Designing a nanobody against a Haloarcula PUA domain-containing protein

This site on a PUA domain-containing protein from Haloarcula mixes oily side chains with acidic and basic ones. A nanobody must cover the hydrophobic surface without burying the neighboring charges unpaired.

Target sequence: MSDDEFRGLRRAADYQFGGGGGTALFAGADALDVTHTSSGRPRQIHTTDGRVATYGDDGRFRLGLAGGSRLLDAFDAPRHRVVVGDESEPFIREGRNAFAKFVQSADSALRPGDEALVVHEDGTLLAVGRAELPGSGMDDFETGMAVKVRQGAEK

Starting nanobody: QVQLQESGGGLVQPGGSLRLSCAASGFTLSEYWMSWVRQAPGEGREWVSSIREDGSKTYYADSVKGRFTIARDNVKNTLYLLMDSLKSDDTAVYYCARYDFTDGDTLTAYWGQGTQVTVSS

Here is the predicted structure of the unmutated complex.
Amino acid sequence: MSDDEFRGLRRAADYQFGGGGGTALFAGADALDVTHTSSGRPRQIHTTDGRVATYGDDGRFRLGLAGGSRLLDAFDAPRHRVVVGDESEPFIREGRNAFAKFVQSADSALRPGDEALVVHEDGTLLAVGRAELPGSGMDDFETGMAVKVRQGAEK
Amino acid sequence: QVQLQESGGGLVQPGGSLRLSCAASGFTLSEYWMSWVRQAPGEGREWVSSIREDGSKTYYADSVKGRFTIARDNVKNTLYLLMDSLKSDDTAVYYCARYDFTDGDTLTAYWGQGTQVTVSS
């Protein structure tokens, strides 16, 4: 991965996730495996631990579990997080969606379409996916999908 | 019509055992994620255990691991909770629940009426 390409990816991640996001996601750049589109643009970023992210045509990242874990380590609660409890943990780990009735709290800055880290009350990462409800007031919803899970952290 | 009927609760001394049953009708139990949840007086609902639709995995709350076993009998269309080494903290109404993930975008839960378990010396 060229220095210009790496710099571009870090900048995009900082814009999407906040300052430090690019450093977190792309730490250890020598160990990252980057695939490209036919036009030469970065498409997927992997490490030996799995997928970090997919880089979309819109300049936004969709997280894999490796990327979610890196962001979890880099940003303090509640940033990017949707918190659930014991009942939904096995569902979420299998890759089922996080339904609003199980949400205990969420980062109030999340908007529908943002990437979300679904975490247990103890801070453990359970899944990554796309927020479908706004983080502000997410725990007040009785029905609906809070996060469309992309990948669960299976044990 | 979906129906869940819990039974097998009762009064037991600490260290004792019970087997709870949940008779299912109106659906095939082995097609759904099933759970046991409990509610003590004046407290919220507490998840206890779950079994996957295909039966390949079972899950337990930390408070009951090693003491409780979720099981099912597909011939009888019945879910069980085998409870050993009961403690006073296990006193609650126990409900079985069916979770319906088949719609993809919604979760519907069906509940039984519950069965009382009282652990008292």

All structures and binding changes here are computed predictions, not measurements. Numbering runs sequentially along each chain and follows no antibody scheme. Replacements are always in the binder, and the working design is the best so far, initially the starting nanobody.

1. W33→Y alters a CDR1 ring lying against target P90, F91, E94 and R96, while L107→W alters a CDR3 leucine touching target F99 and F102. Would this variant bind better or worse than the working design?

Result: Worse, by prediction. It has no reliable modelled placement. The smaller ring may cover too little, or the new tryptophan may crowd the target's phenylalanines.

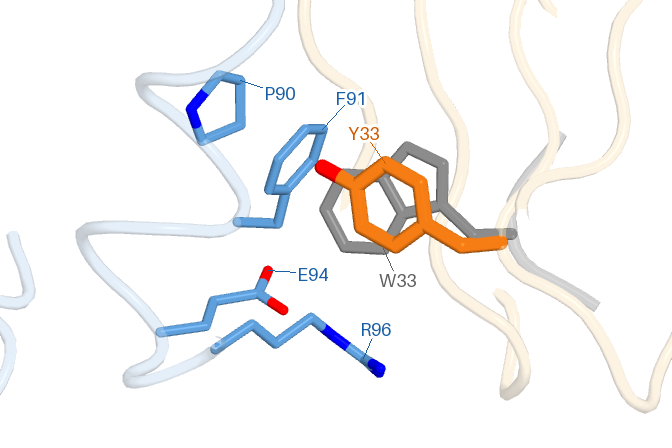
W33→Y beside target P90, F91, E94 and R96, with the old side chain gray, the new orange and the target blue. The close-ups each come from a single predicted structure, whose polar contacts are dashed; the text follows the consensus of the predictions, so the two can differ.

2. R52 in CDR2 forms a salt bridge with target E94. In CDR3, Y99 hydrogen-bonds to target E87 and rests on F91, while D105 grazes target F99 and M145. Do R52→H, Y99→R and D105→M make a better binder?

Result: No, a far poorer one is predicted, with no dependable pose. Losing the salt bridge or the tyrosine's packing could be responsible.

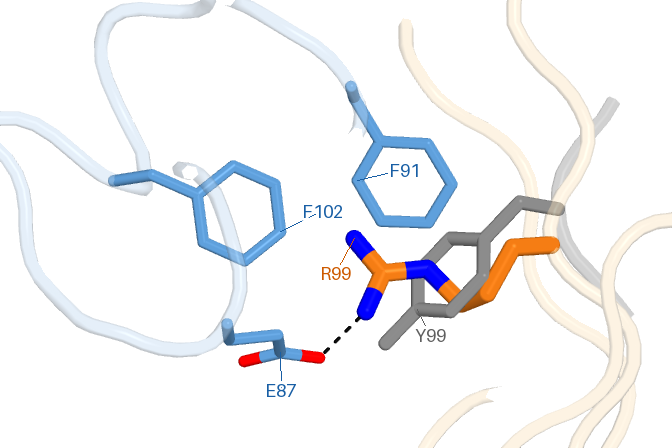
Y99→R beside target E87, F91 and F102.

3. In CDR3, the G104 backbone hydrogen-bonds to target N97, and D105 brushes target F99 and M145. Is G104→P with D105→E a downgrade?

Result: No, a predicted upgrade, and both are carried forward. P104 lightly touches target G144 and M145, and E105 has no lasting partner. Binder W47 gains packing against target P90, as does binder Y99 against target E87. Proline may stiffen the loop in a useful shape.

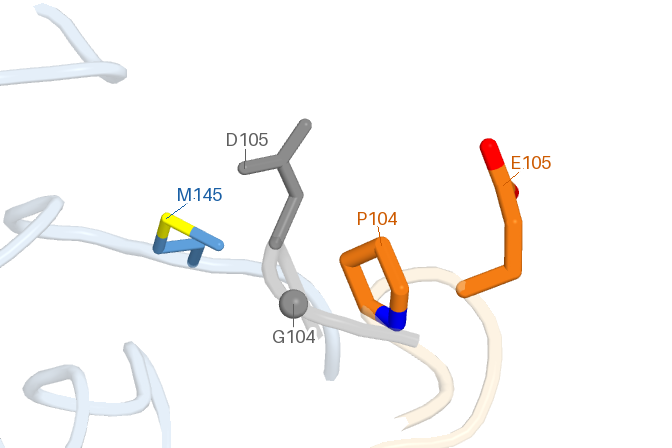
G104→P and D105→E near target M145.

4. Y59 in CDR2 rests on target P90 and hydrogen-bonds to E94, whereas binder E105 holds no contact. With Y59→E and E105→L, does the variant bind more tightly?

Result: No; predicted binding is far weaker, and the pose is uncertain. Glutamate gives up the ring and may be repelled by target E94, though the leucine could also contribute.

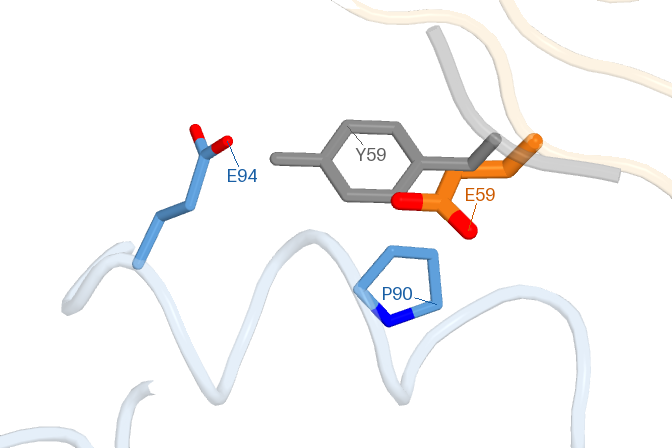
Y59→E beside target P90 and E94.

5. Binder W33 covers target P90, F91, E94 and R96. Binder Y99 now hydrogen-bonds to target E87 and lies against E87 and F102. How does predicted affinity change with W33→F and Y99→R?

Result: It falls sharply, leaving no trustworthy pose. Both variants containing R99 fare badly, which suggests that a charge complementary to target E87 cannot substitute for the ring, although neither isolates it.

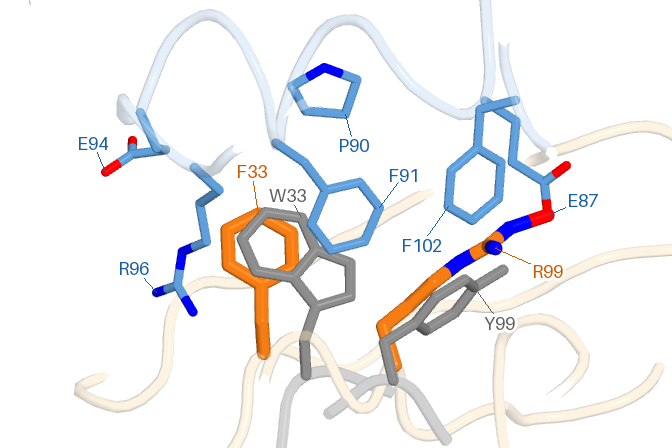
W33→F and Y99→R among target E87, P90, F91, E94, R96 and F102.

6. In CDR2, K57 forms a salt bridge with target E154, and Y59 meets target P90 and E94. Would the variant with K57→S and Y59→H bind better or worse?

Result: Better, by prediction, and this becomes the working design. S57 hydrogen-bonds to target E94, while H59 keeps only the packing against target P90. Binder W33 and R52 lose packing against target R96 and E94, respectively. Serine may compensate by taking over the tyrosine's hydrogen bond.

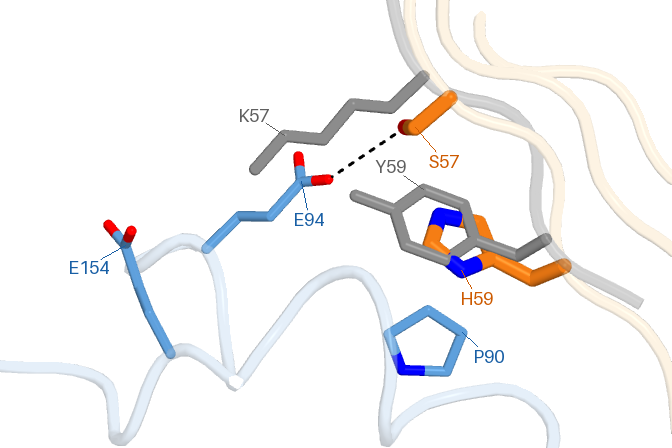
K57→S and Y59→H with target P90, E94 and E154.

7. E53 in CDR2 pairs with the charge of target R96, and T108 in CDR3 has no regular partner. Is the version with E53→S and T108→V a better binder?

Result: No, it is predicted to be much poorer. Neither new residue holds a contact, and binder W47 loses its packing against target P90. The missing salt bridge is the likeliest cause.

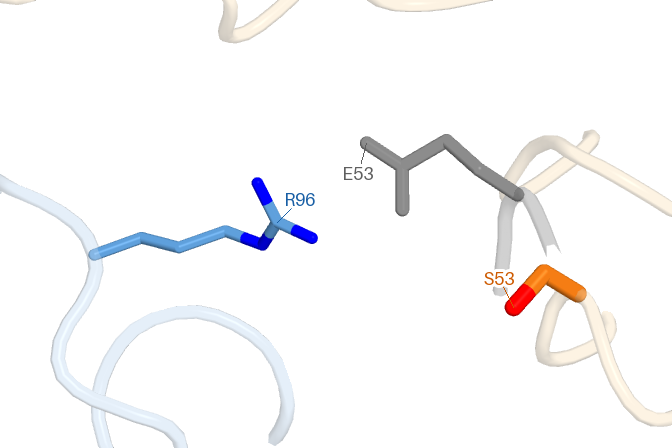
E53→S beside target R96.

8. Binder R52 bridges to target E94, G55 in CDR2 makes no consistent contact, and P104 skims target F99, G144 and M145. Should R52→P, G55→S and P104→G together be considered a downgrade?

Result: Yes, a large predicted downgrade. P52 hardly reaches target E94, S55 finds no partner, and G104 grazes target N97, F99 and M145. Binder Y99 stops packing against target F102. Lost charge pairing and altered loop shapes may both matter.

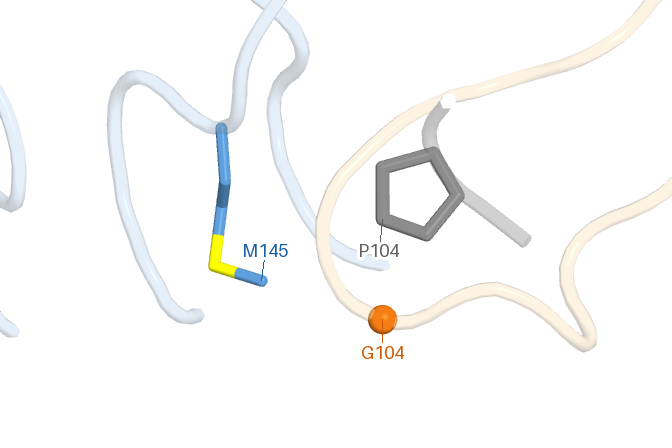
P104→G near target M145.

9. Binder H59 lies against target P90, P104 skims target F99, G144 and M145, and E105 just reaches target T143. Do H59→Y, P104→G and E105→D tighten binding?

Result: No; modelled binding is far weaker. Yet Y59 adds a hydrogen bond to target E94, D105 bonds backbone to backbone with target M145, and binder W33 and R52 regain their packing. G104 only brushes target M145. These contacts do not explain the loss; glycine's flexibility might.

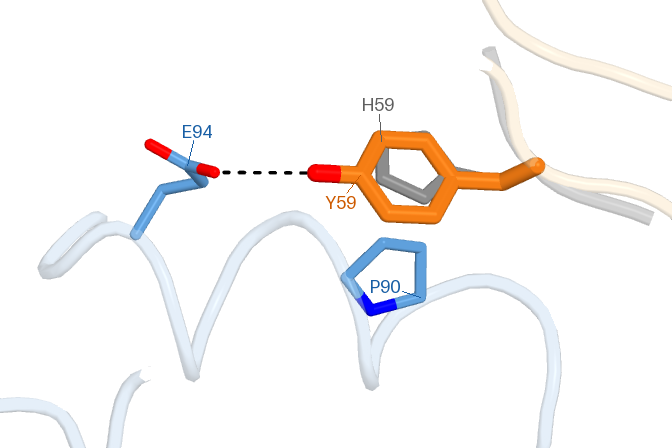
H59→Y beside target P90 and E94.

10. Binder H59 still rests on target P90, E105 grazes target T143, and A109 in CDR3 has no stable contact. What happens to predicted affinity with H59→Y, E105→D and A109→I?

Result: It rises, and all three are kept. Y59, D105 and I109 pack against target P90, M145 and K101, respectively. The P104 backbone hydrogen-bonds to target N97, and binder W33 and R52 recover their packing. Variant 9 shares two replacements, so the contrast points to retaining proline, adding isoleucine, or both. Isoleucine plausibly suits the hydrocarbon stem of the target's lysine.

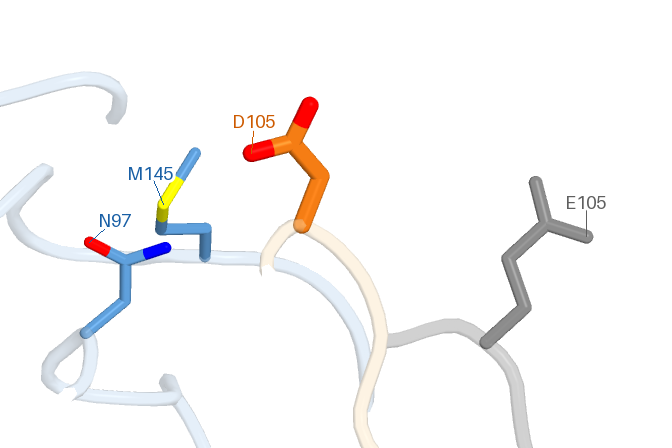
E105→D near target N97 and M145.

11. Binder R52 and E53 form salt bridges with target E94 and R96, and P104 bonds to target N97. Would the variant carrying R52→M, E53→N and P104→G bind the target better or worse than the working design?

Result: Far worse, as computed. M52 still lies against target E94 and G104 keeps the backbone bond, but N53 scarcely touches target R96, and binder W33 no longer packs there. Neutral side chains seem poor substitutes for the charged pair, though glycine may share the blame.

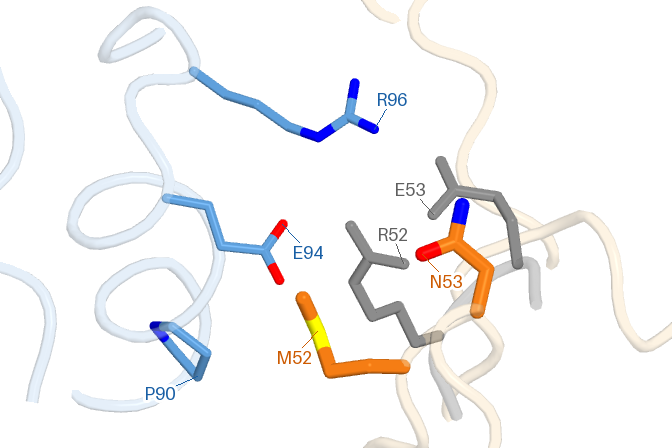
R52→M and E53→N beside target P90, E94 and R96.

12. Binder P104 bonds to target N97, and D105 sits against target M145. Do P104→G and D105→E give a better binder?

Result: No, a poorer one is expected. G104 preserves the bond, E105 only skims target F99, M145 and K148, and binder W33 loses its packing against target R96. Since D105→E accompanies a gain in variant 3, losing proline is the likelier cause.

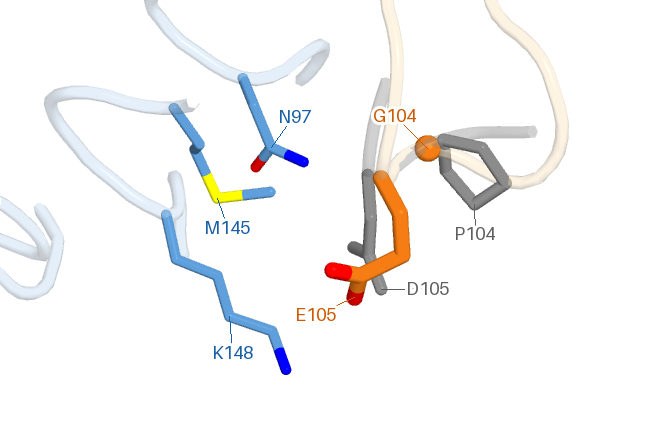
P104→G and D105→E near target N97, M145 and K148.

13. In CDR3, Y99 contacts target E87 and F91, F101 nestles against target F91, R96 and F99, and L107 meets target F99 and F102. Do Y99→E, F101→L and L107→Y amount to a downgrade?

Result: Yes, a steep predicted one, with no reliable placement. Glutamate may repel target E87, while the other replacements may fit the aromatic patch poorly.

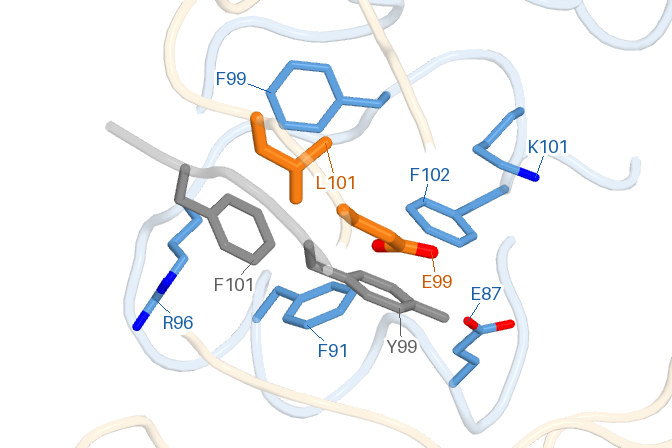
Y99→E and F101→L among target E87, F91, R96, F99, K101 and F102.

14. Binder F101 and L107 together cover target F91, R96, F99 and F102. Does the variant with F101→R and L107→V bind more tightly?

Result: No; predicted binding is much weaker, and new contacts cannot be assigned. Arginine would bring positive charge near target R96, and valine may be too short to reach the rings.

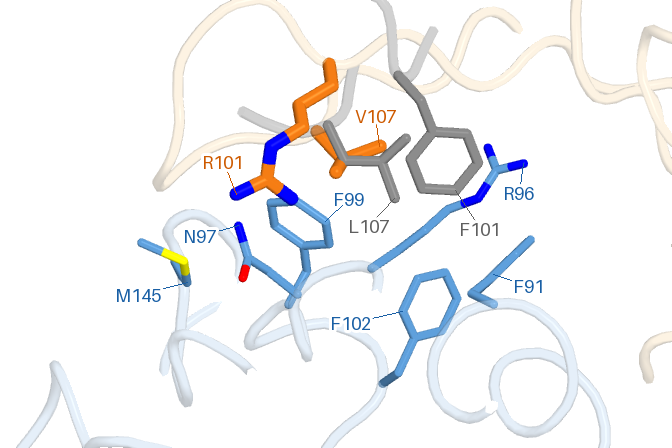
F101→R and L107→V among target F91, R96, F99 and F102.

15. Binder W33 and F101 both press against target F91 and R96. How does predicted affinity respond to W33→S and F101→Q?

Result: It falls steeply, and no convincing pose emerges. The polar side chains probably cannot replace the broad hydrophobic faces of the rings.

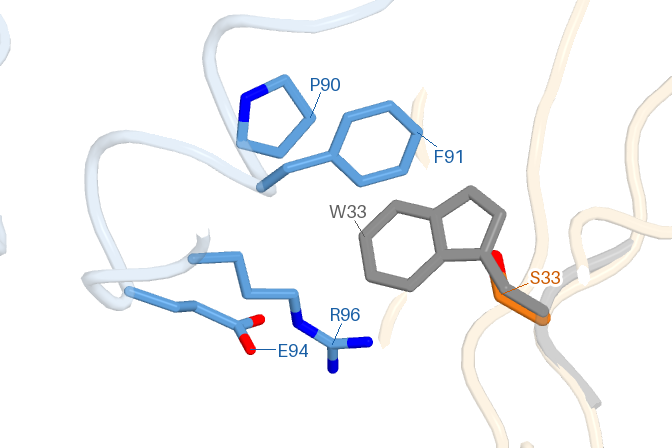
W33→S beside target P90, F91, E94 and R96.

The best design overall is variant 10, which differs from the start by K57→S, G104→P and A109→I. Its interface is confidently modelled, and its predicted binding is far better than the starting nanobody's.

Final sequence: QVQLQESGGGLVQPGGSLRLSCAASGFTLSEYWMSWVRQAPGEGREWVSSIREDGSSTYYADSVKGRFTIARDNVKNTLYLLMDSLKSDDTAVYYCARYDFTDPDTLTIYWGQGTQVTVSS

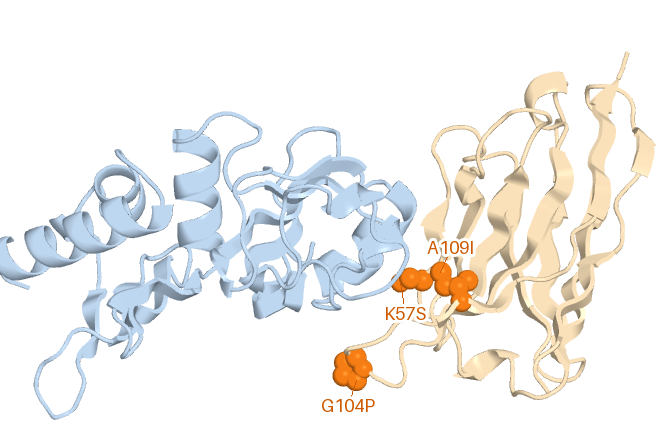
The final complex, with the target pale blue, the binder pale orange and side chains differing from the start as orange spheres.

The predictions favor a binder that covers target P90, F91, F99 and F102 with aromatic W33, Y99 and F101 and aliphatic L107. Binder position 59 accommodates tyrosine or histidine against target P90, and framework W47 rests on target D86 and E87. Around this core, they favor complementary charges, with binder R52 facing target E94 and binder E53 facing target R96. They also favor a small polar serine at binder position 57, a rigid proline at 104 and a hydrophobic isoleucine at 109, although no replacement is tested alone.

They disfavor variants that shrink the core rings, put charges at binder positions 59, 99 or 101, neutralize 52 or 53, or return 104 to glycine, even when the modelled contacts look richer.